# Shaping a minibinder against a YkgJ family protein

A tryptophan on a loop is the most distinctive residue of this site, which also takes in helices, strands and the tail of the chain. The target is a YkgJ family cysteine cluster protein from a Planctomycetota bacterium, and the binder is an 84-residue minibinder. Every structure and outcome here comes from computation, with nothing measured at the bench.

Target sequence: MADGKDKAEAAELLRQKRAGNWFADGVKFRCLAPECSDCCSGKRGEGYVWVNADEMEAIAGYLGLKFDKFTRTYIRQIEWSFSLIEKPNHDCIFLKDGGCSIYEVRPTQCRTYPFWPDIMRAPETWKREGEQCPGIGADAHVDGAEVERQLETDIEGRRRNSVE

Starting binder: QLTPEEEFARIFQEKKREFVEDHGDDYTREDFKGFMQSMLDAFAEFVKELKLSDEEVEELRQELLVQLALFLLQMRRAREARRQ

A model of the two together, with the target as the first chain:
């Protein structure tokens, strides 16, 4: 499959790398799960965890559910995409006892957090996200190559989530 | 004699067949968005014409959701199989 928009987005990220990405020397980050679940929380209001059909199948298998039952129970359609549903308070439906109950099979979006294009655009956006994610600035180093790999994974996941 | 569910399933299968005939596995994101919009439009008209109850509408909406997700999975698997 060749989608000009996805290729253009990937090319733009590569141009940003060549222009001296602010994270070239890496950043400090460690996911504090299961002790932290702020990214699963509805603190910011309604949110979306976008999933593709492969991810839906994997989560259904992890839960021991047939695809039909999983989809009817945990998925909503938003325009051209599928998202996990939320609890009434906008917490992710899989937030349980302070953690993600499907951590091992997290959707790509959750797996690549906080390494998303919008967050990694500038040091200021990274710092701002750190006000919400205590893992940002934590005692582990993530080198620039790994950040780049996570960004590429996230972009590919977003491409797959748009009806693929 | 077809139930509403069976009748709409037939409409869905026909549109699926047309999409595959038109695009194969060489579809773009915009092509599939068009298919999904076509199915959402067909669903809305189907519900309106048959004057379905809210409960019947909700059941059909859930079935449509499942069928769209399954079709997307099928199309991705077919594309991957061709690459291998």
């Amino acid at each position: 499959m060749a989608d000009g928009k996805d290729k253009a987005e990937a090319a733009e990220l590569l141009r940003q790398k060549r222009a001296g990405n602010w994270f070239a020397d890496g950043v400090k980050f460690r996911c504090l799960a299961p002790e932290c679940s702020d990214c699963c929380s509805g603190k910011r209001g309604e949110g979306y965890v976008w999933v593709n059909a492969d991810e839906m199948e994997a989560i259904a298998g992890y839960l021991g559910l047939k695809f039909d039952k999983f989809t009817r129970t945990y998925i909503r359609q938003i325009e051209w995409s599928f998202s996990l549903i939320e609890k009434p308070n906008h917490d992710c439906i899989f937030l349980k006892d302070g953690g993600c109950s499907i951590y091992e099979v997290r959707p790509t979006q959750c797996r690549t957090y906080p390494f998303w294009p919008d967050i990694m655009r500038a040091p200021e956006t990274w710092k701002r996200e750190g006000e919400q994610c205590p893992g940002i600035g934590a005692d582990a180093h993530v080198d620039g190559a790994e950040v780049e790999r996570q960004l590429e994974t996230d972009i590919e996941g977003r491409r797959r989530n748009s009806v693929e | 004699q077809l139930t509403p569910e069976e009748e709409f399933a037939r409409i869905f299968q026909e549109k699926k067949r047309e999409f595959v005939e038109d695009h194969g596995d060489d579809y773009t994101r915009e092509d599939f968005k068009g298919f999904m919009q076509s199915m959402l439009d067909a669903f809305a008209e189907f519900v309106k014409e048959l004057k379905l109850s809210d409960e019947e509408v909700e059941e059909l909406r859930q079935e449509l959701l499942v069928q769209l997700a399954l079709f997307l999975l099928q199309m991705r698997r077919a594309r991957e199989a061709r690459r291998q």

The binder's second helix lies against target Trp80 and Val163. Its third helix covers target Ala53, Phe67 and Thr71, with salt bridges around the edges. Each round mutates the best design so far, called the parent.

## Round 1

Problem: With binder Val66 to Leu and Ala69 to Asp, would predicted binding be weaker or stronger than the parent's?

Solution: Far weaker, and both mutations are dropped. In the parent, Val66 rests against target Asp68, Thr71 and Arg72, and Ala69 against target Phe67. The variant cannot be placed reliably, so its contacts are unknown. A carboxylate beside an aromatic ring is a plausible cost, though the longer leucine may also crowd its neighbours.

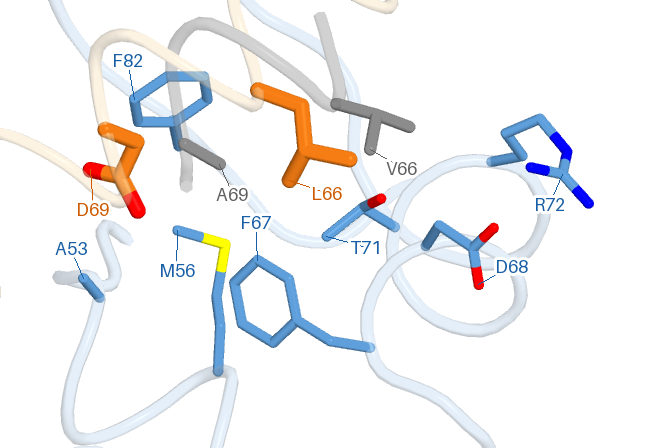
Binder Ala69 to Asp and Val66 to Leu, with old side chains in gray, new ones in orange, and target residues including Phe67, Asp68 and Arg72 in blue. The close-ups each come from a single predicted structure, whose polar contacts are dashed; only those that persist from model to model count as bonds in the text.

## Round 2

Problem: Would binder Ala69 to Val, Leu70 to Phe and Leu73 to Ile strengthen the modelled grip?

Solution: No, the modelled grip weakens greatly, and the parent stays. Ala69 and Leu70 originally meet target Phe67, while Leu73 meets target Ala53 and Glu57. No dependable arrangement emerges for the variant. Extra bulk around Phe67 may hold the helix away, and the beta-branched valine and isoleucine suit helices less well.

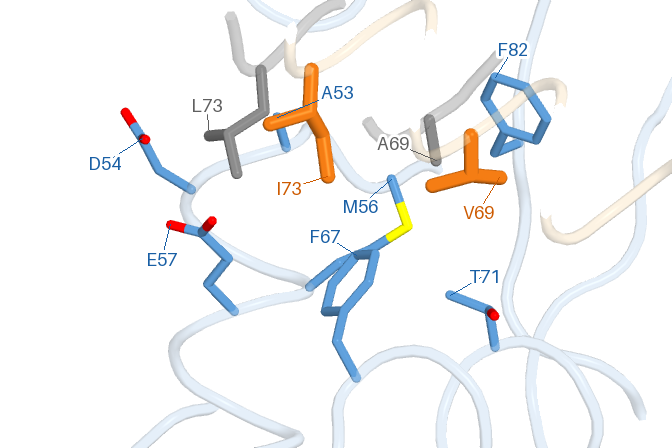
Binder Ala69 to Val and Leu73 to Ile, with target Ala53, Glu57 and Phe67.

## Round 3

Problem: True or false: the binder Arg79 to Lys variant is predicted to outperform the parent.

Solution: False, the two are predicted to roughly tie, and arginine stays. Arg79 forms a salt bridge with target Glu164, whereas lysine finds no lasting partner. This bridge to the target's last residue therefore seems to contribute little.

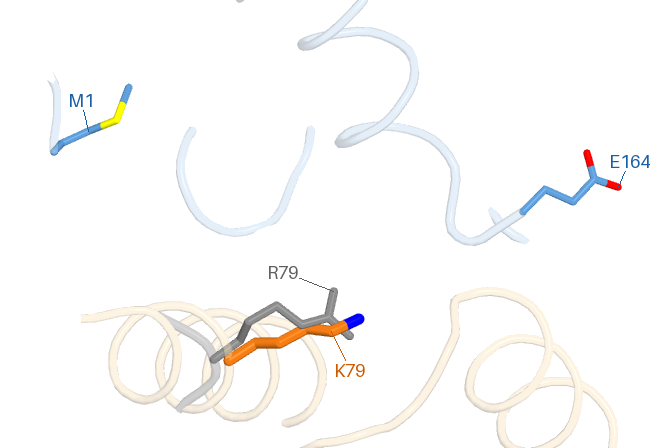
Binder Arg79 to Lys, with target Met1 and Glu164.

## Round 4

Problem: Are binder Gln62 to Lys, Leu70 to Ala and Arg76 to Thr expected to increase affinity?

Solution: Yes, an increase is expected, and all three are carried forward. Binder Arg76 has a salt bridge to target Asp54 and a hydrogen bond to the backbone of target Glu164, but sits near the positive target Arg160. Threonine only grazes target Ala53 and Asp54. Binder Ala70 largely lets go of target Phe67, and position 62 brushes target Arg72 before and after.

Elsewhere, binder Leu65 shifts from target Phe82 toward target Arg76 and Gln77. Relief of charge repulsion may outweigh the lost bonds, but no single mutation can take the credit.

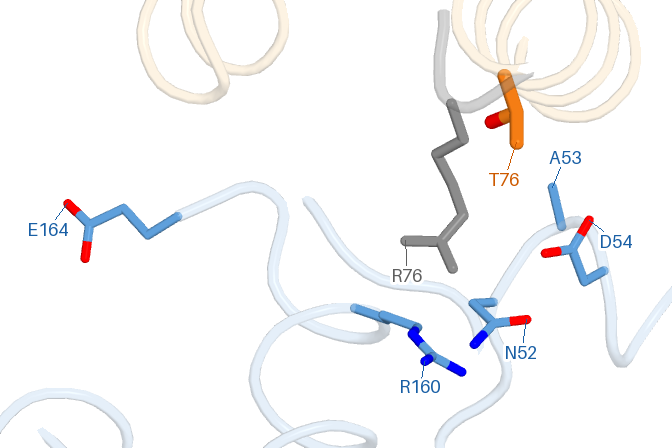
Binder Arg76 to Thr, with target Ala53, Asp54, Arg160 and Glu164.

## Round 5

Problem: Tell me if binder Met36 to Glu and Glu63 to Gln compromise predicted binding.

Solution: Yes, predicted binding suffers badly, and neither is kept. In the parent, Met36 lies on target Trp80 and Glu63 pairs with target Arg72. The variant's placement is uncertain. It puts a charge where a nonpolar chain meets the ring and neutralizes one side of a salt bridge, and either could be costly.

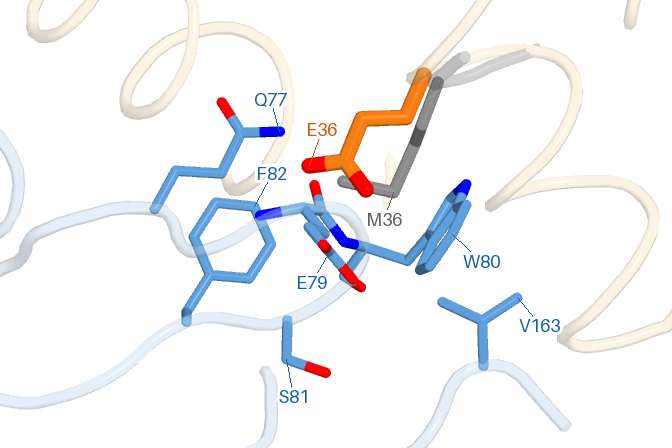
Binder Met36 to Glu, laid onto the earlier design's pose, with target Gln77, Glu79 and Trp80.

## Round 6

Problem: Would binder Arg29 to Lys make computed binding weaker or stronger?

Solution: Probably neither, so the parent stays. Arginine lies against target Arg159, Val163 and Glu164. Lysine keeps the Val163 and Glu164 contacts and hydrogen bonds to the backbone of target Arg159 and Ser162. The target's tail apparently accommodates either flexible, positive side chain.

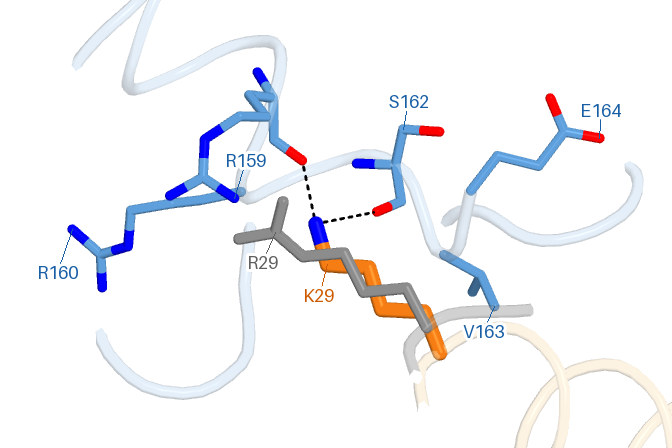
Binder Arg29 to Lys, with target Arg159, Ser162, Val163 and Glu164.

## Round 7

Problem: Would binder Lys33 to Pro tighten the predicted hold on the target?

Solution: No, the predicted hold weakens, and lysine stays. Both residues touch target Trp80 and Val163, and nearby contacts mostly reshuffle, so contacts do not explain the loss. Proline lacks the backbone hydrogen that a helix needs and probably strains the binder's second helix.

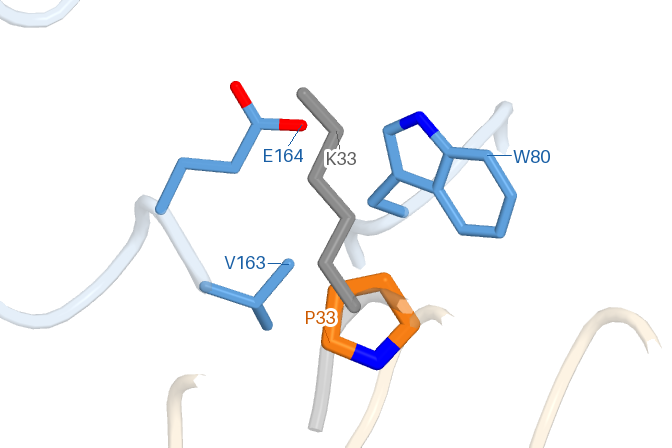
Binder Lys33 to Pro, with target Trp80, Val163 and Glu164.

## Round 8

Problem: True or false: binder Arg29 to Tyr, Phe32 to Leu and Leu40 to Glu would beat the parent in modelled binding.

Solution: False, the variant is predicted to underperform and is set aside. Tyr29 touches target Ser162 in place of Arg159, Val163 and Glu164, and Leu32 loses the phenylalanine's contact with target Val163. Binder position 40 only skims the target either way. A looser hold on the tail may be responsible, although binder Leu72 also leaves target Ala53.

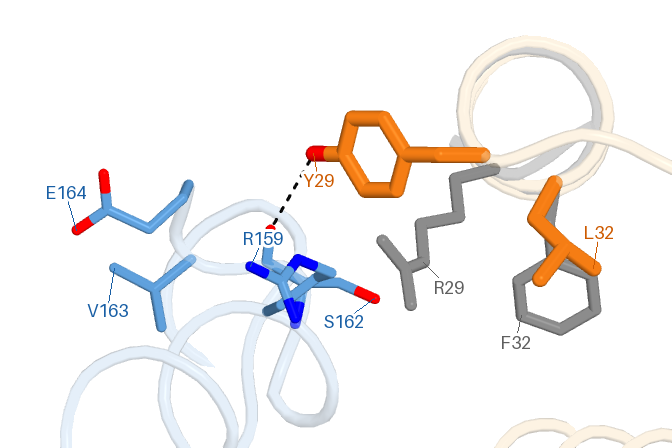
Binder Arg29 to Tyr and Phe32 to Leu, with target Arg159, Ser162 and Val163.

## Round 9

Problem: Is binder Leu68 to Asn expected to raise affinity?

Solution: Yes, a rise is expected, and this variant becomes the parent. Leucine hardly reaches target Gln77 and Phe82. Asparagine hydrogen bonds to that glutamine and settles against the phenylalanine. The gain belongs to this mutation alone, probably because an amide gives the target's polar Gln77 a partner that leucine cannot.

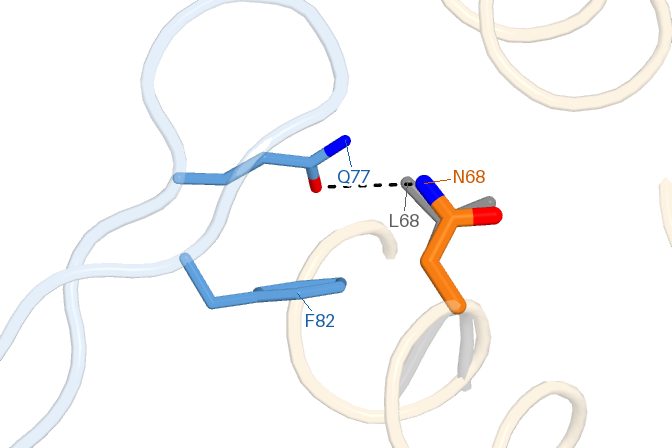
Binder Leu68 to Asn, with target Gln77 and Phe82.

## Round 10

Problem: Tell me if binder Arg29 to Met, Lys33 to Leu and Val66 to Gly harm computed binding.

Solution: Yes, computed binding falls sharply, and the parent stands. There, Arg29 bonds to the backbone of target Arg159, Lys33 lies on target Trp80, and Val66 meets target Asp68 and Arg72. The variant yields no trustworthy complex. Glycine removes packing and tends to destabilize helices, which makes it a suspect, but the other mutations may share the blame.

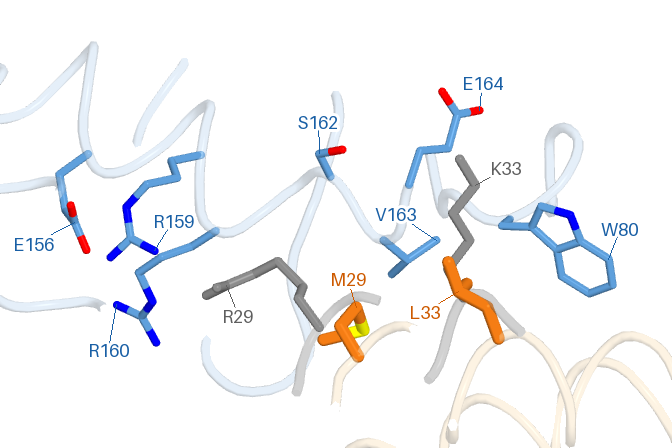
Binder Arg29 to Met and Lys33 to Leu, with target Trp80, Arg159 and Val163.

## Round 11

Problem: With binder Leu40 to Asp and Asp41 to Ala, would predicted binding be weaker or stronger?

Solution: Stronger, most likely, and both are carried forward. Leu40 only brushes target Trp80, whereas Asp40 sits against it. Binder Gln37 also gains contact with that ring, binder Met36 with target Gln77, and binder Arg29 with target Val163. Position 41 makes no lasting contact in either form, but alanine may steady the helix. Together the mutations seem to seat the second helix more closely.

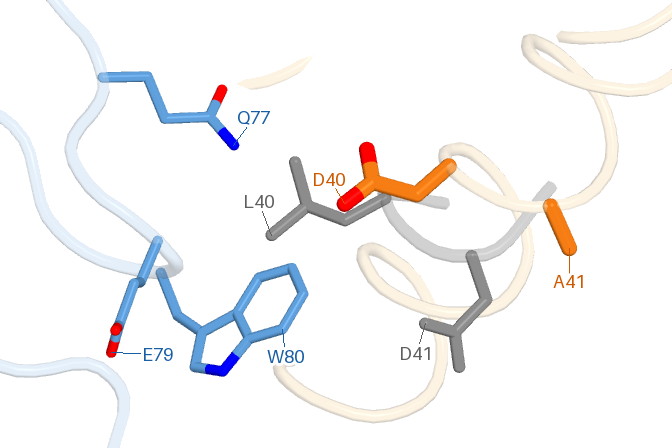
Binder Leu40 to Asp and Asp41 to Ala, with target Gln77, Glu79 and Trp80.

## Round 12

Problem: Would binder Lys33 to Arg and Leu72 to Lys strengthen the computed grip?

Solution: No, the computed grip is much weaker, and both are discarded. Arg33 keeps target Trp80 but loses the lysine's contact with target Val163 and its salt bridge to Glu164. Lys72 keeps target Phe82 but loses Ala53, and binder Asp40 comes off target Trp80. Putting a charge into nonpolar packing is a likely cost, possibly compounded by the loss at the tail.

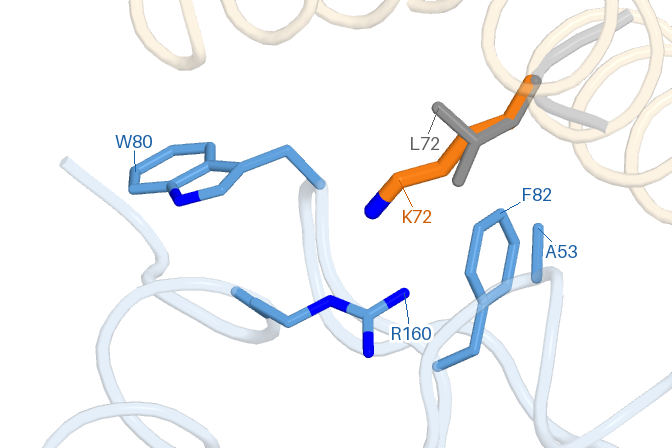
Binder Leu72 to Lys, with target Ala53, Trp80, Phe82 and Arg160.

## Round 13

Problem: True or false: binder Gln67 to Phe, Asn68 to Leu and Arg77 to His would outdo the parent in predicted binding.

Solution: False, the variant is predicted to fall short and is dropped. Leu68 gives up the hydrogen bond to target Gln77, and His77 replaces a salt bridge to target Glu57 with a hydrogen bond. Binder position 67 has no stable contact either way. Since the leucine undoes round 9, it is the likeliest cause.

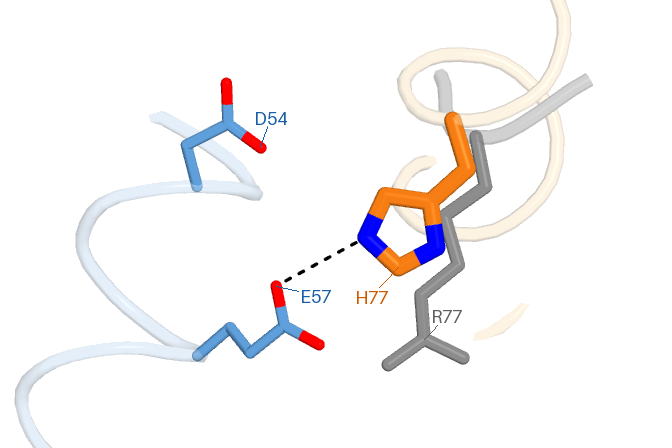
Binder Arg77 to His, with target Asp54 and Glu57.

## Round 14

Problem: Are binder Leu73 to Val and Thr76 to Tyr expected to increase affinity?

Solution: No, a decrease is expected, and the parent remains. Valine touches target Ala53, Glu57 and Phe67, as leucine does, and tyrosine meets target Ala53 and Asp54 more fully than threonine. These contacts do not account for the decline. Valine may fill the space less well, or the ring may be too bulky.

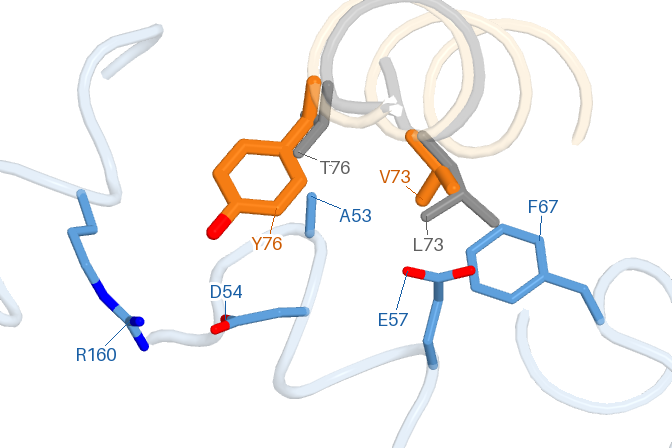
Binder Leu73 to Val and Thr76 to Tyr, with target Ala53, Asp54, Glu57 and Phe67.

## Round 15

Problem: Tell me if binder Leu65 to Met and Arg77 to His compromise modelled binding.

Solution: No, modelled binding is about unchanged, and the parent is retained. Methionine keeps target Thr71, Ile75 and Gln77 while trading target Arg76 for Phe82. His77 again hydrogen bonds to target Glu57 in place of the salt bridge. Unless their effects cancel, both mutations are tolerated, which supports blaming binder Leu68 in round 13.

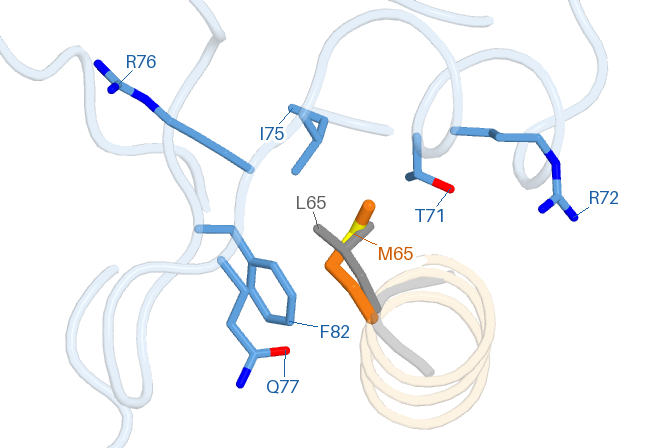
Binder Leu65 to Met, with target Thr71, Ile75, Gln77 and Phe82.

## Round 16

Problem: Would binder Arg29 to Gln give weaker or stronger predicted binding?

Solution: Probably neither; the two are roughly equal, and arginine stays. Glutamine preserves the hydrogen bond to the backbone of target Arg159 and the contact with target Val163. It sheds some packing along with the like charge near Arg159, and these changes may offset each other.

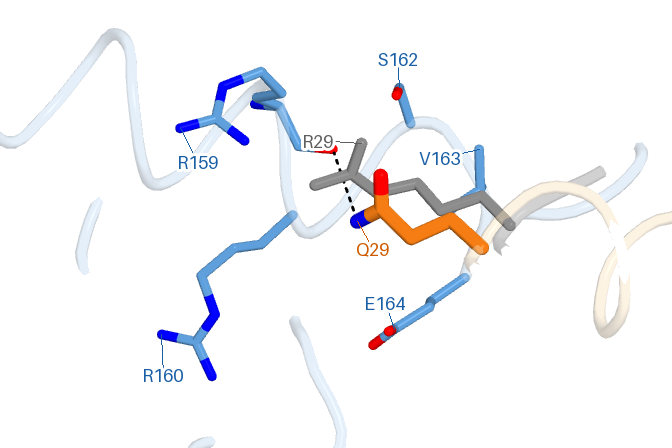
Binder Arg29 to Gln, with target Arg159, Val163 and Glu164.

## Round 17

Problem: Would binder Lys62 to Trp firm up the modelled grip?

Solution: No, the modelled grip weakens, so lysine stays. Both side chains lie against target Arg72, and although tryptophan can stack well on arginine, no benefit appears. Binder Arg29 loses its bond to the backbone of target Arg159, but the contacts at position 62 offer no clear explanation.

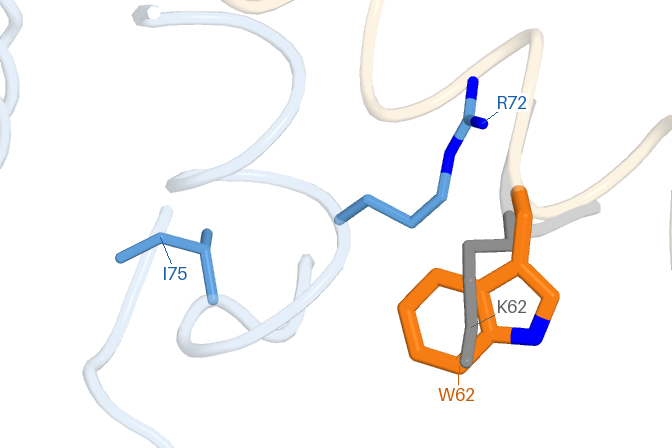
Binder Lys62 to Trp, with target Arg72 and Ile75.

## Round 18

Problem: True or false: binder Phe32 to Leu, Met36 to Gln and Thr76 to Asn would surpass the parent in computed binding.

Solution: False, computed binding is far poorer, and none is kept. Leu32 moves closer to target Val163 and Asn76 gains a hydrogen bond to target Asp54, but Gln36 loses target Gln77 while keeping Trp80. Binder Asp40, Ala69 and Leu72 also part from target Trp80, Thr71 and Ala53, respectively. As in round 5, a polar replacement for Met36 may unsettle the interface, though neither round isolates it.

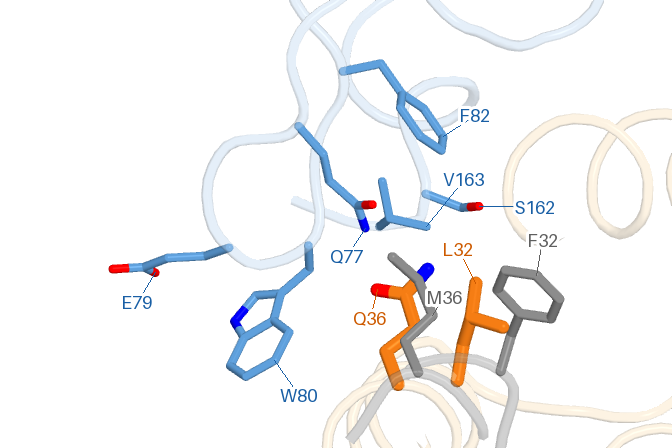
Binder Met36 to Gln and Phe32 to Leu, with target Gln77, Trp80 and Val163.

## What the target wants

The best design comes from round 11 and is predicted to bind far better than the start. It carries Leu40 to Asp, Asp41 to Ala, Gln62 to Lys, Leu68 to Asn, Leu70 to Ala and Arg76 to Thr.

Final binder: QLTPEEEFARIFQEKKREFVEDHGDDYTREDFKGFMQSMDAAFAEFVKELKLSDEEVEELRKELLVQNAAFLLQMTRAREARRQ

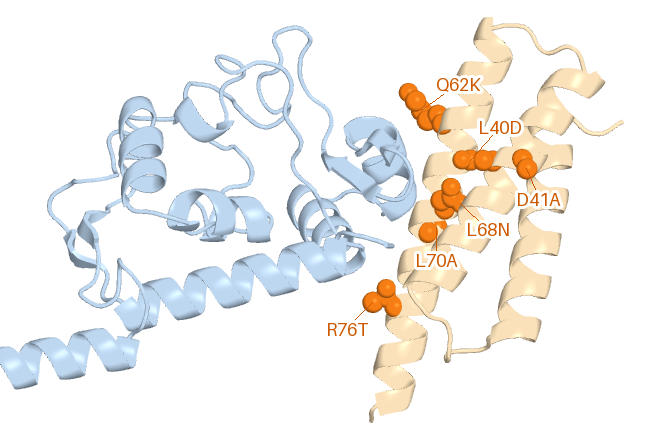
The final complex, with the target in pale blue, the binder in pale orange, and side chains that differ from the start as orange spheres.

On the binder's second helix, the predictions favor surrounding target Trp80 with Lys33, a nonpolar Met36, Gln37 and Asp40, the last accompanied by Ala41. Binder position 29 accepts arginine, lysine or glutamine, each able to hydrogen bond to the target's backbone.

On the third helix, they favor a nonpolar strip of Leu65, Val66, a small Ala69, Leu72 and Leu73 across the surface around target Ala53, Phe67 and Phe82. Beside it, binder Asn68 supplies an amide for target Gln77, the only gain traced to a single mutation. The best design also has a compact threonine at 76 and pairs binder Glu63 and Arg77 with target Arg72 and Glu57, though the latter bridge appears replaceable.

The predictions argue against proline at binder position 33 and tryptophan at 62. With less certainty, because the mutations come in groups, they also disfavor polar residues at 36, glycine or leucine at 66, charge at 69 or 72, beta-branching at 69 or 73, and bulky side chains at 70 or 76.